# Designing an antibody Fv against RsfS

The target is the bacterial ribosomal silencing factor RsfS.

Target sequence: MTPMEKARLCLATILERKAVDPVLLHVEGLTTVADYFLITGGNSTRQVQAISRHLQRTLKDKGVKAYGVEGEQEGRWVLLDYGEVVIHVFYQPVREFYDLEGLWVEAPEVSLET

Starting Fv, numbered sequentially along each chain: VH: QVQLQESGPGLVKPSETLSLTCTVSGFSRLSDLVHWVRQAPGKGLEWLGVILLYEGIKYNTPFTSRLTISVDTSKNQFSLKLSSVTAADTAVYYCARGNLSFIYHWGQGTLVTVSS VL: EIVLTQSPDFQSVTPKEKVTITCRASQSIIDFLHWYQQKPDQSPKLLIKHATTLVSGIPSRFSGSGSGTDFTLTINSLEAEDAATYYCQQDRKNPITFGQGTKLEIK

Computed backbone of the complex, before any changes:
């Protein structure tokens, strides 16, 4: 599975739980952390948790396990590390403060169409 | 288990640049951040900025152009520089571990005095 | 910038009394409000996160309440060791700001 294929699988999966305003950034060459950041949110902490759990179950069924998951118990900022792809799932008010996509203005946005 | 150690000069002359370092150990989470906060003698707490180690993201307070926050990932060292200092910049400076919402581990602080 | 205004600025207190400290935000911050204790010559210590959640290891005599613009820290039975300065802090909007502090002294 290529990094782009993994990123698109993550995107399709979070949309099954009505992830809010997803943004996919190509950060390869701008950081060593990942090739892609997927940034999205939920309108409640419970929705954030549901997105995170669904993502993990779906990827595990395809043989892809996260290297780390942080913040899921609180559901305010969940970070899922899948190596080439790092997913950020915010409770929307937390997303407004963090403005992660505003910090990466040099990173190209990847088209969300398949 | 988390250790944060501030270091720098105790005395800085007016108009010069204040430089501090914070050496951090015990971080293992991608979402861990280092905050800088200062407290003038007998005064309250003032947040200066935050930086994320593992993503190389800096998030400075927008209210002053004199402030630079950075990280040297090879040394796990965080730096604060404040240019053109005046007596109003005399304070105890803290580096601290937290997330974006709150701070849960504070360094012991280091006093910086701005005086001729 | 969101201004946090604490009340009172100072209070002399007697052990065993109930003490209430308030924090008012200049605009709604939902539950993005946290409380810290700073004893003389020490670094601040987090007491309460997200307005109401007691941090692990903090005595149960401490509690927090409120949402929106009005928040309260309560010490139900004051102990001598609670003499300190207390700060509220918001993270709803950049920059992070603190209240001016409330100093509690033992009578």

All structures and binding outcomes here are computed estimates, and none has been measured.

## Step 1

What happens when the starting design, our first parent, receives VL D31S and VL F32N?

Prediction: Binding is expected to fall sharply. In the parent, VL D31 forms a salt bridge with target R76, while VL F32 rests against target Y91, P93 and V94. The variant cannot be placed reliably. Losing either the charge or the hydrophobic ring could be responsible.

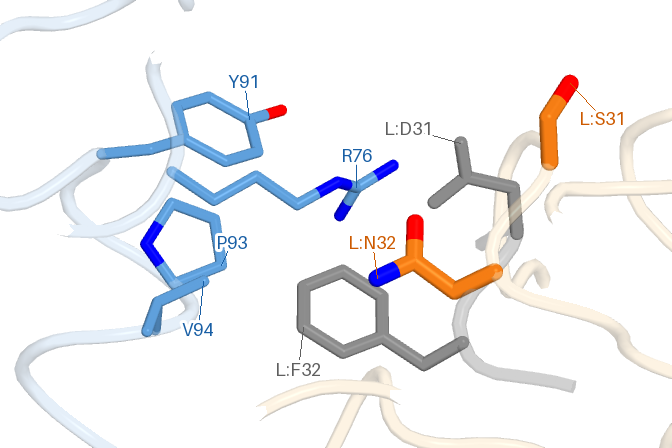
VL D31S and VL F32N beside target R76, Y91, P93 and V94, with old side chains gray, new ones orange and target residues blue. Only one of the repeated predictions is pictured each time, with dashes for its possible hydrogen bonds; the text follows the consensus of the predictions, so the two can differ.

## Step 2

How does the design fare with two added positive side chains, VH S31R and VL D31K?

Prediction: Modelled binding is greatly reduced. VH S31 normally hydrogen-bonds to target E70 and touches target W77, so arginine may crowd that spot. Lysine would meanwhile face target R76 with a like charge. Without a dependable model of the variant, both explanations remain inferences.

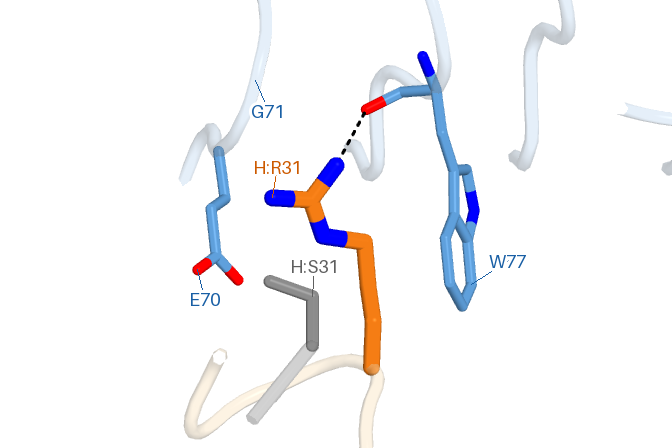
VH S31R with target E70, G71 and W77.

## Step 3

What about two hydrophobic exchanges, VL F32V and VL I96L?

Prediction: The pair is predicted to diminish binding. Valine probably covers less of target Y91, P93 and V94 than phenylalanine does, and leucine reshapes the side chain that meets target F97. The new contacts are uncertain, and the two effects cannot be separated.

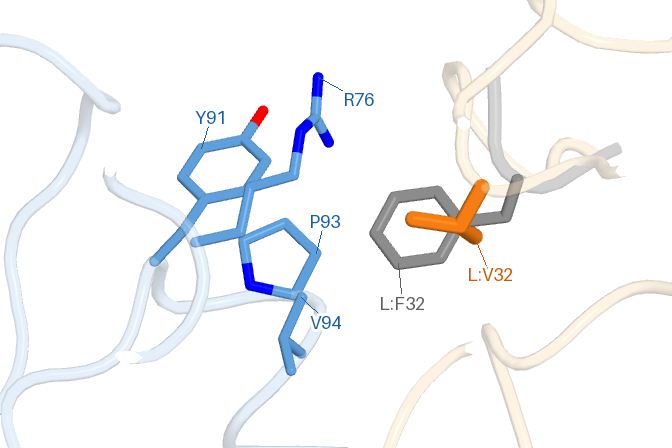
VL F32V with target R76, Y91, P93 and V94.

## Step 4

Suppose VH L100W comes together with VL I30D: which way does binding move?

Prediction: Computed binding drops steeply. The parent's VH L100 sits among target W77, F97 and Y98, and VL I30 touches target P93. No trustworthy complex emerges for the variant. Tryptophan may be too bulky, or aspartate may suit a nonpolar contact poorly.

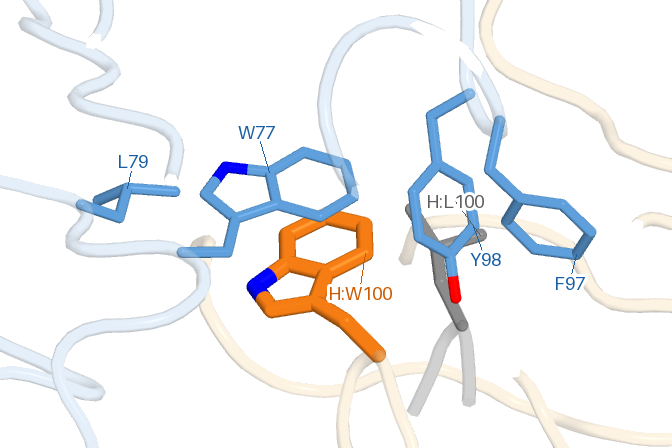
VH L100W among target W77, L79, F97 and Y98.

## Step 5

What do you expect from VH K58L with VL F32A?

Prediction: Predicted binding is much reduced. VH K58 only grazes target L103, whereas alanine removes the VL ring lying against target Y91, P93 and V94. That makes VL F32A the likelier cause, though the variant's placement is unresolved and neither change is isolated.

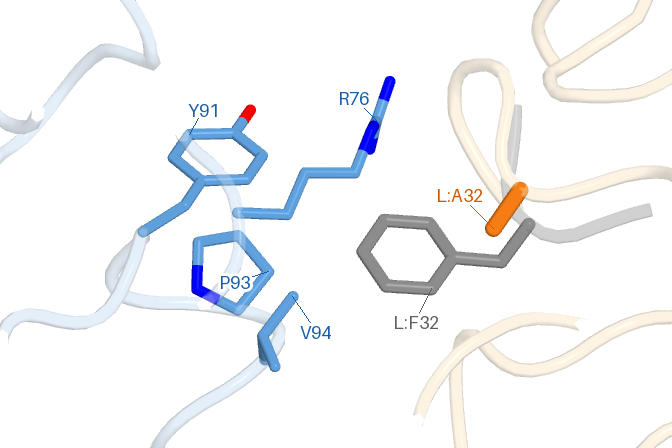
VL F32A near target R76, Y91, P93 and V94.

## Step 6

How do the neighboring CDR-H2 changes VH G56P and VH I57T play out?

Prediction: Predicted binding is improved, and this variant becomes the parent. VH G56 had no lasting contact, but proline now meets target L103 and W104. It takes over that role from VH I57, whose replacement only brushes target L103.

Nearby, VH Y54 gains a backbone hydrogen bond to target T31 and contact with target V33, and VH K58 hydrogen-bonds to the backbone of target F97. Proline may stiffen the loop in a useful shape, although threonine could also contribute.

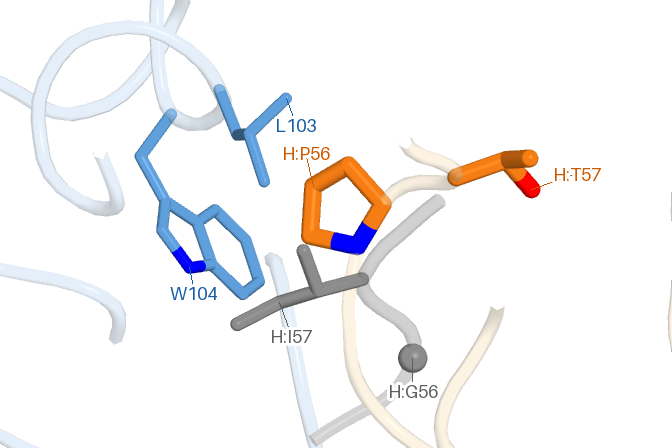
VH G56P and VH I57T by target L103 and W104, with the old binder superimposed on the new pose.

## Step 7

Where do VH L30T and VL F32M take the design?

Prediction: Predicted binding is essentially unchanged, and the parent stays. VH L30 lies against target V33, L79 and D81; threonine gives these up and engages only target E70. Methionine keeps target P93 and V94 but loses Y91, suggesting that a long nonpolar chain can partly replace the ring. Contacts are also lost elsewhere, so the even result is not fully explained.

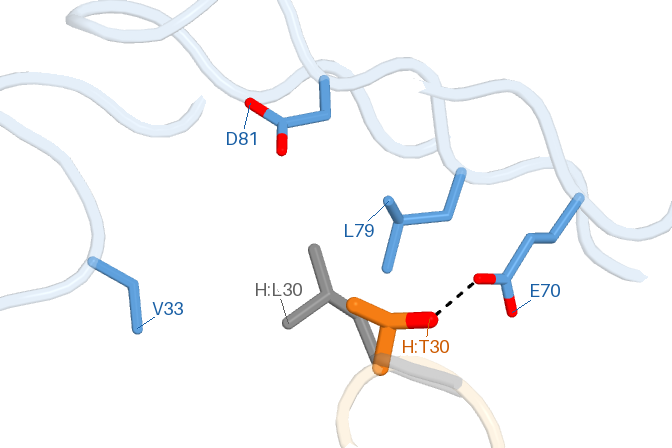
VH L30T with target V33, E70, L79 and D81.

## Step 8

What does VL F32V do by itself?

Prediction: This change is predicted to diminish binding greatly. The parent's ring spans target Y91, P93 and V94, while the variant finds no reliable placement. Hydrophobicity alone seems insufficient: short, branched valine probably lacks the reach of phenylalanine or methionine.

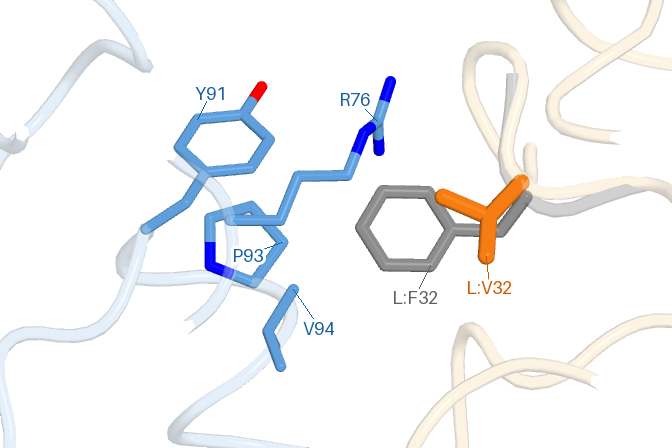
VL F32V overlaid on the parent's pose, with target R76, Y91, P93 and V94.

## Step 9

How would you judge VH L100A combined with VL R92Y?

Prediction: A large loss of binding is predicted. VH L100 contacts target W77 and Y98, and VL R92 touches target P93 while forming a salt bridge with target E96. The variant's structure is uncertain, but alanine removes nonpolar surface and tyrosine removes a complementary charge. Either could matter.

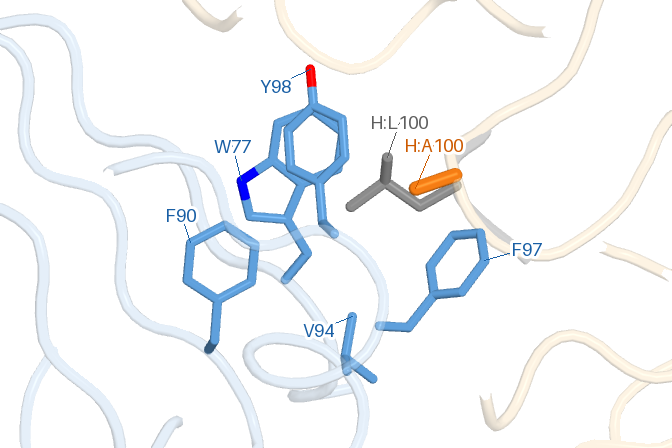
VH L100A overlaid on the parent's pose, with target W77, F90, V94, F97 and Y98.

## Step 10

What follows when VH S101D puts an acid in CDR-H3?

Prediction: The change is predicted to boost binding strongly and is carried forward. Serine had no consistent target contact, whereas aspartate lies against target E74, a like charge that would ordinarily repel it.

Elsewhere, VH R29 gains a salt bridge with target E70 as VH L30 and VH S31 lose their hydrogen bonds to it, and VH E55 reaches target F37. The interface may be settling differently, but these contacts do not clearly explain the gain.

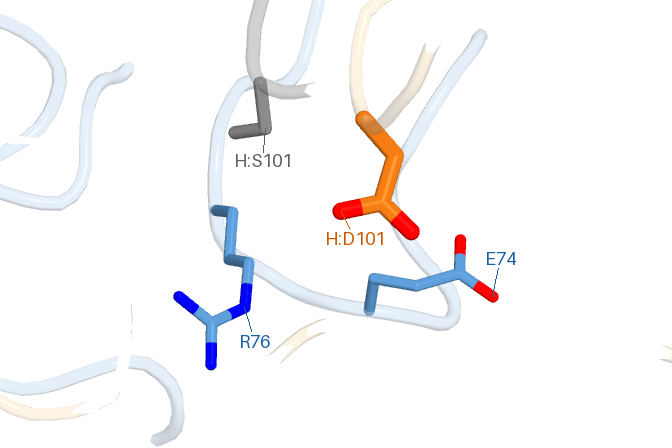
VH S101D near target E74 and R76, with the old binder superimposed on the new pose.

## Step 11

What is the effect of VH L52R and VH K58L in CDR-H2?

Prediction: Modelled binding is improved, and both changes enter the parent. Arginine keeps leucine's contact with target W77 and adds a hydrogen bond to target Y98. VH L58 gives up lysine's hydrogen bonds to the target backbone but still lies against target F97, Y98 and L103, a plausible home for a nonpolar side chain.

VH E55 also leaves target F37, hydrogen-bonding to target Y98 and touching target L103. The pair may work by building a network around target Y98.

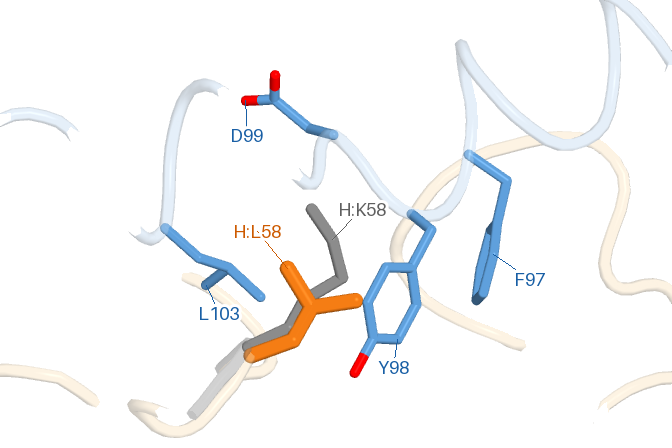
VH K58L with target F97, Y98, D99 and L103.

## Step 12

What if VH E55L and VL D31Y replace two acids?

Prediction: Binding is expected to be far weaker. Leucine touches target F37 and W104 but cannot make glutamate's hydrogen bond to target Y98. Tyrosine contacts and hydrogen-bonds to target R76, but the salt bridge is gone. The new contacts apparently fail to repay one or both losses.

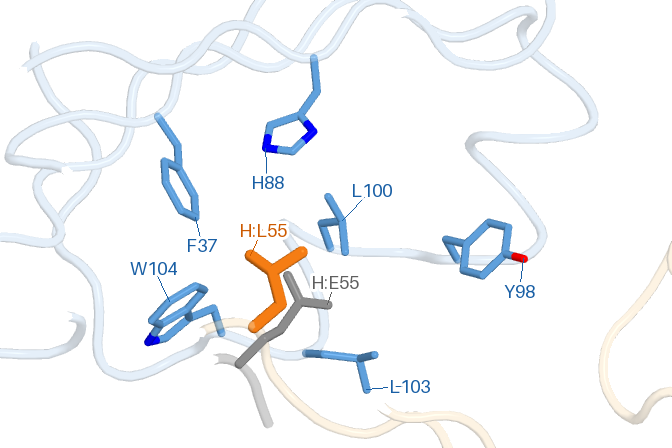
VH E55L among target F37, H88, Y98, L100, L103 and W104.

## Step 13

How do two smaller side chains, VH P56A and VL N94S, compare with the parent?

Prediction: Computed binding is sharply reduced. Alanine meets target L103 where proline met target W104, while serine preserves the contact with target F97. VH Y54 and VH E55 lose their hydrogen bonds to target T31 and Y98, respectively. This fits proline supporting the loop's shape, without excluding an effect of serine.

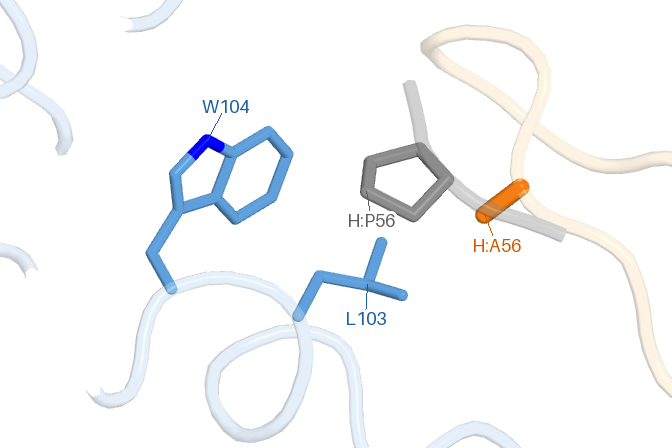
VH P56A beside target L103 and W104.

## Step 14

What does the single change VH R52H bring?

Prediction: Predicted binding is reduced. Arginine reaches target W77 and Y98, but the shorter histidine holds no stable contact. VH E55 also shifts from target Y98 toward target F37, L100 and W104, suggesting that arginine helps position it.

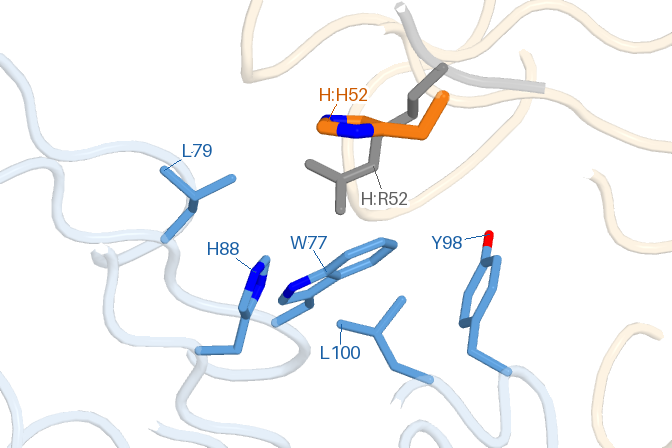
VH R52H with target W77, L79, H88, Y98 and L100.

## Step 15

How does the interface respond to VH L100Y?

Prediction: Tyrosine is predicted to diminish binding substantially. Leucine touches target E70 and W77, whereas tyrosine retains only W77. VH D101 also loses contact with target E74, and VH E55 with target L103. The ring may push neighboring loops out of position.

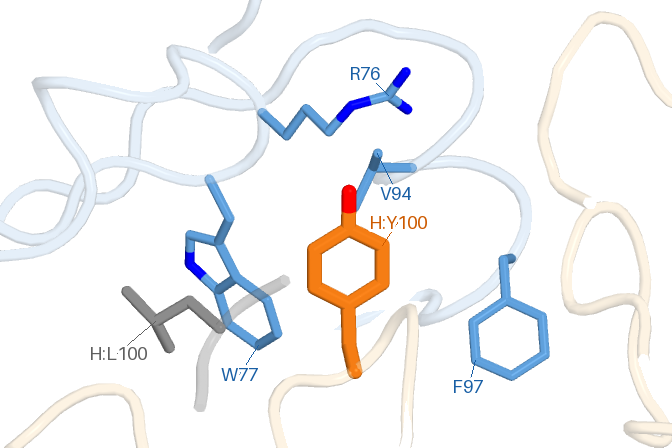
VH L100Y near target R76, W77, V94 and F97, with the old binder superimposed on the new pose.

## Step 16

What happens when VL F32W exchanges one aromatic residue for another?

Prediction: Modelled binding falls steeply. Phenylalanine fits against target Y91, P93 and V94, but the tryptophan variant has no convincing bound arrangement. Since valine also fares poorly, this site seems to select for size and shape.

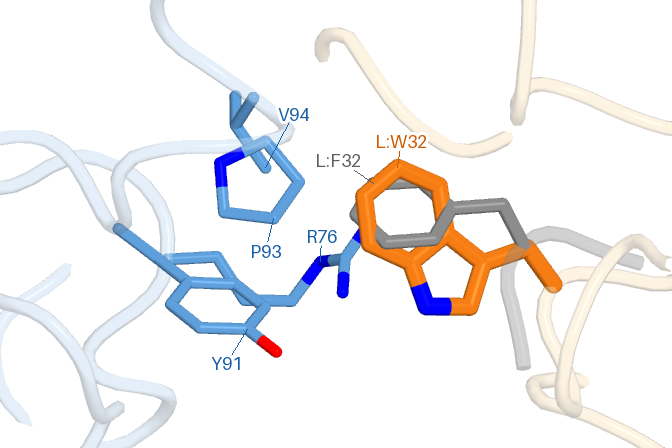
VL F32W with target R76, Y91, P93 and V94.

## What the target wants

The best design comes from step 11 and is predicted to bind far better than the start. It carries VH L52R, G56P, I57T, K58L and S101D, with VL unchanged.

Final sequence: VH: QVQLQESGPGLVKPSETLSLTCTVSGFSRLSDLVHWVRQAPGKGLEWLGVIRLYEPTLYNTPFTSRLTISVDTSKNQFSLKLSSVTAADTAVYYCARGNLDFIYHWGQGTLVTVSS VL: EIVLTQSPDFQSVTPKEKVTITCRASQSIIDFLHWYQQKPDQSPKLLIKHATTLVSGIPSRFSGSGSGTDFTLTINSLEAEDAATYYCQQDRKNPITFGQGTKLEIK

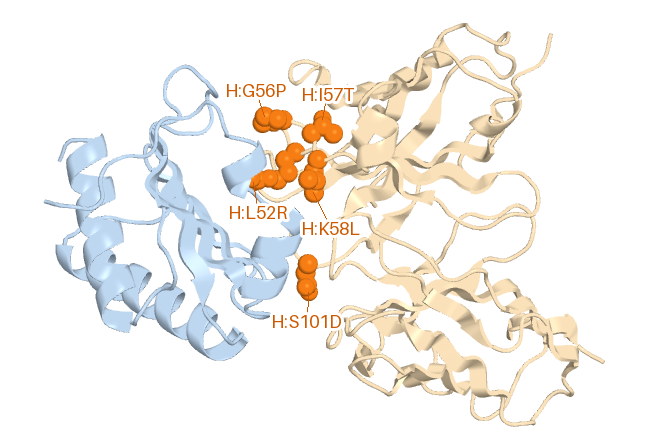
The final complex, with the target pale blue, the binder pale orange and side chains that differ from the start as orange spheres.

In CDR-H2, the predictions favor nonpolar VH P56 and L58 against target F97, Y98, L103 and W104, with long, polar VH R52 and E55 hydrogen-bonding to target Y98. In CDR-H3, they favor medium-sized VH L100 against target W77, and acidic VH D101, which forms a salt bridge with target R76 in the final model despite lying near target E74.

On the light chain, they favor VL F32 across target Y91, P93 and V94, with methionine a possible substitute. They also support keeping VL D31 opposite target R76 and VL R92 opposite target E96, though that evidence comes from paired changes. They argue against short side chains or tryptophan at VL 32, large rings at VH 100, and histidine at VH 52.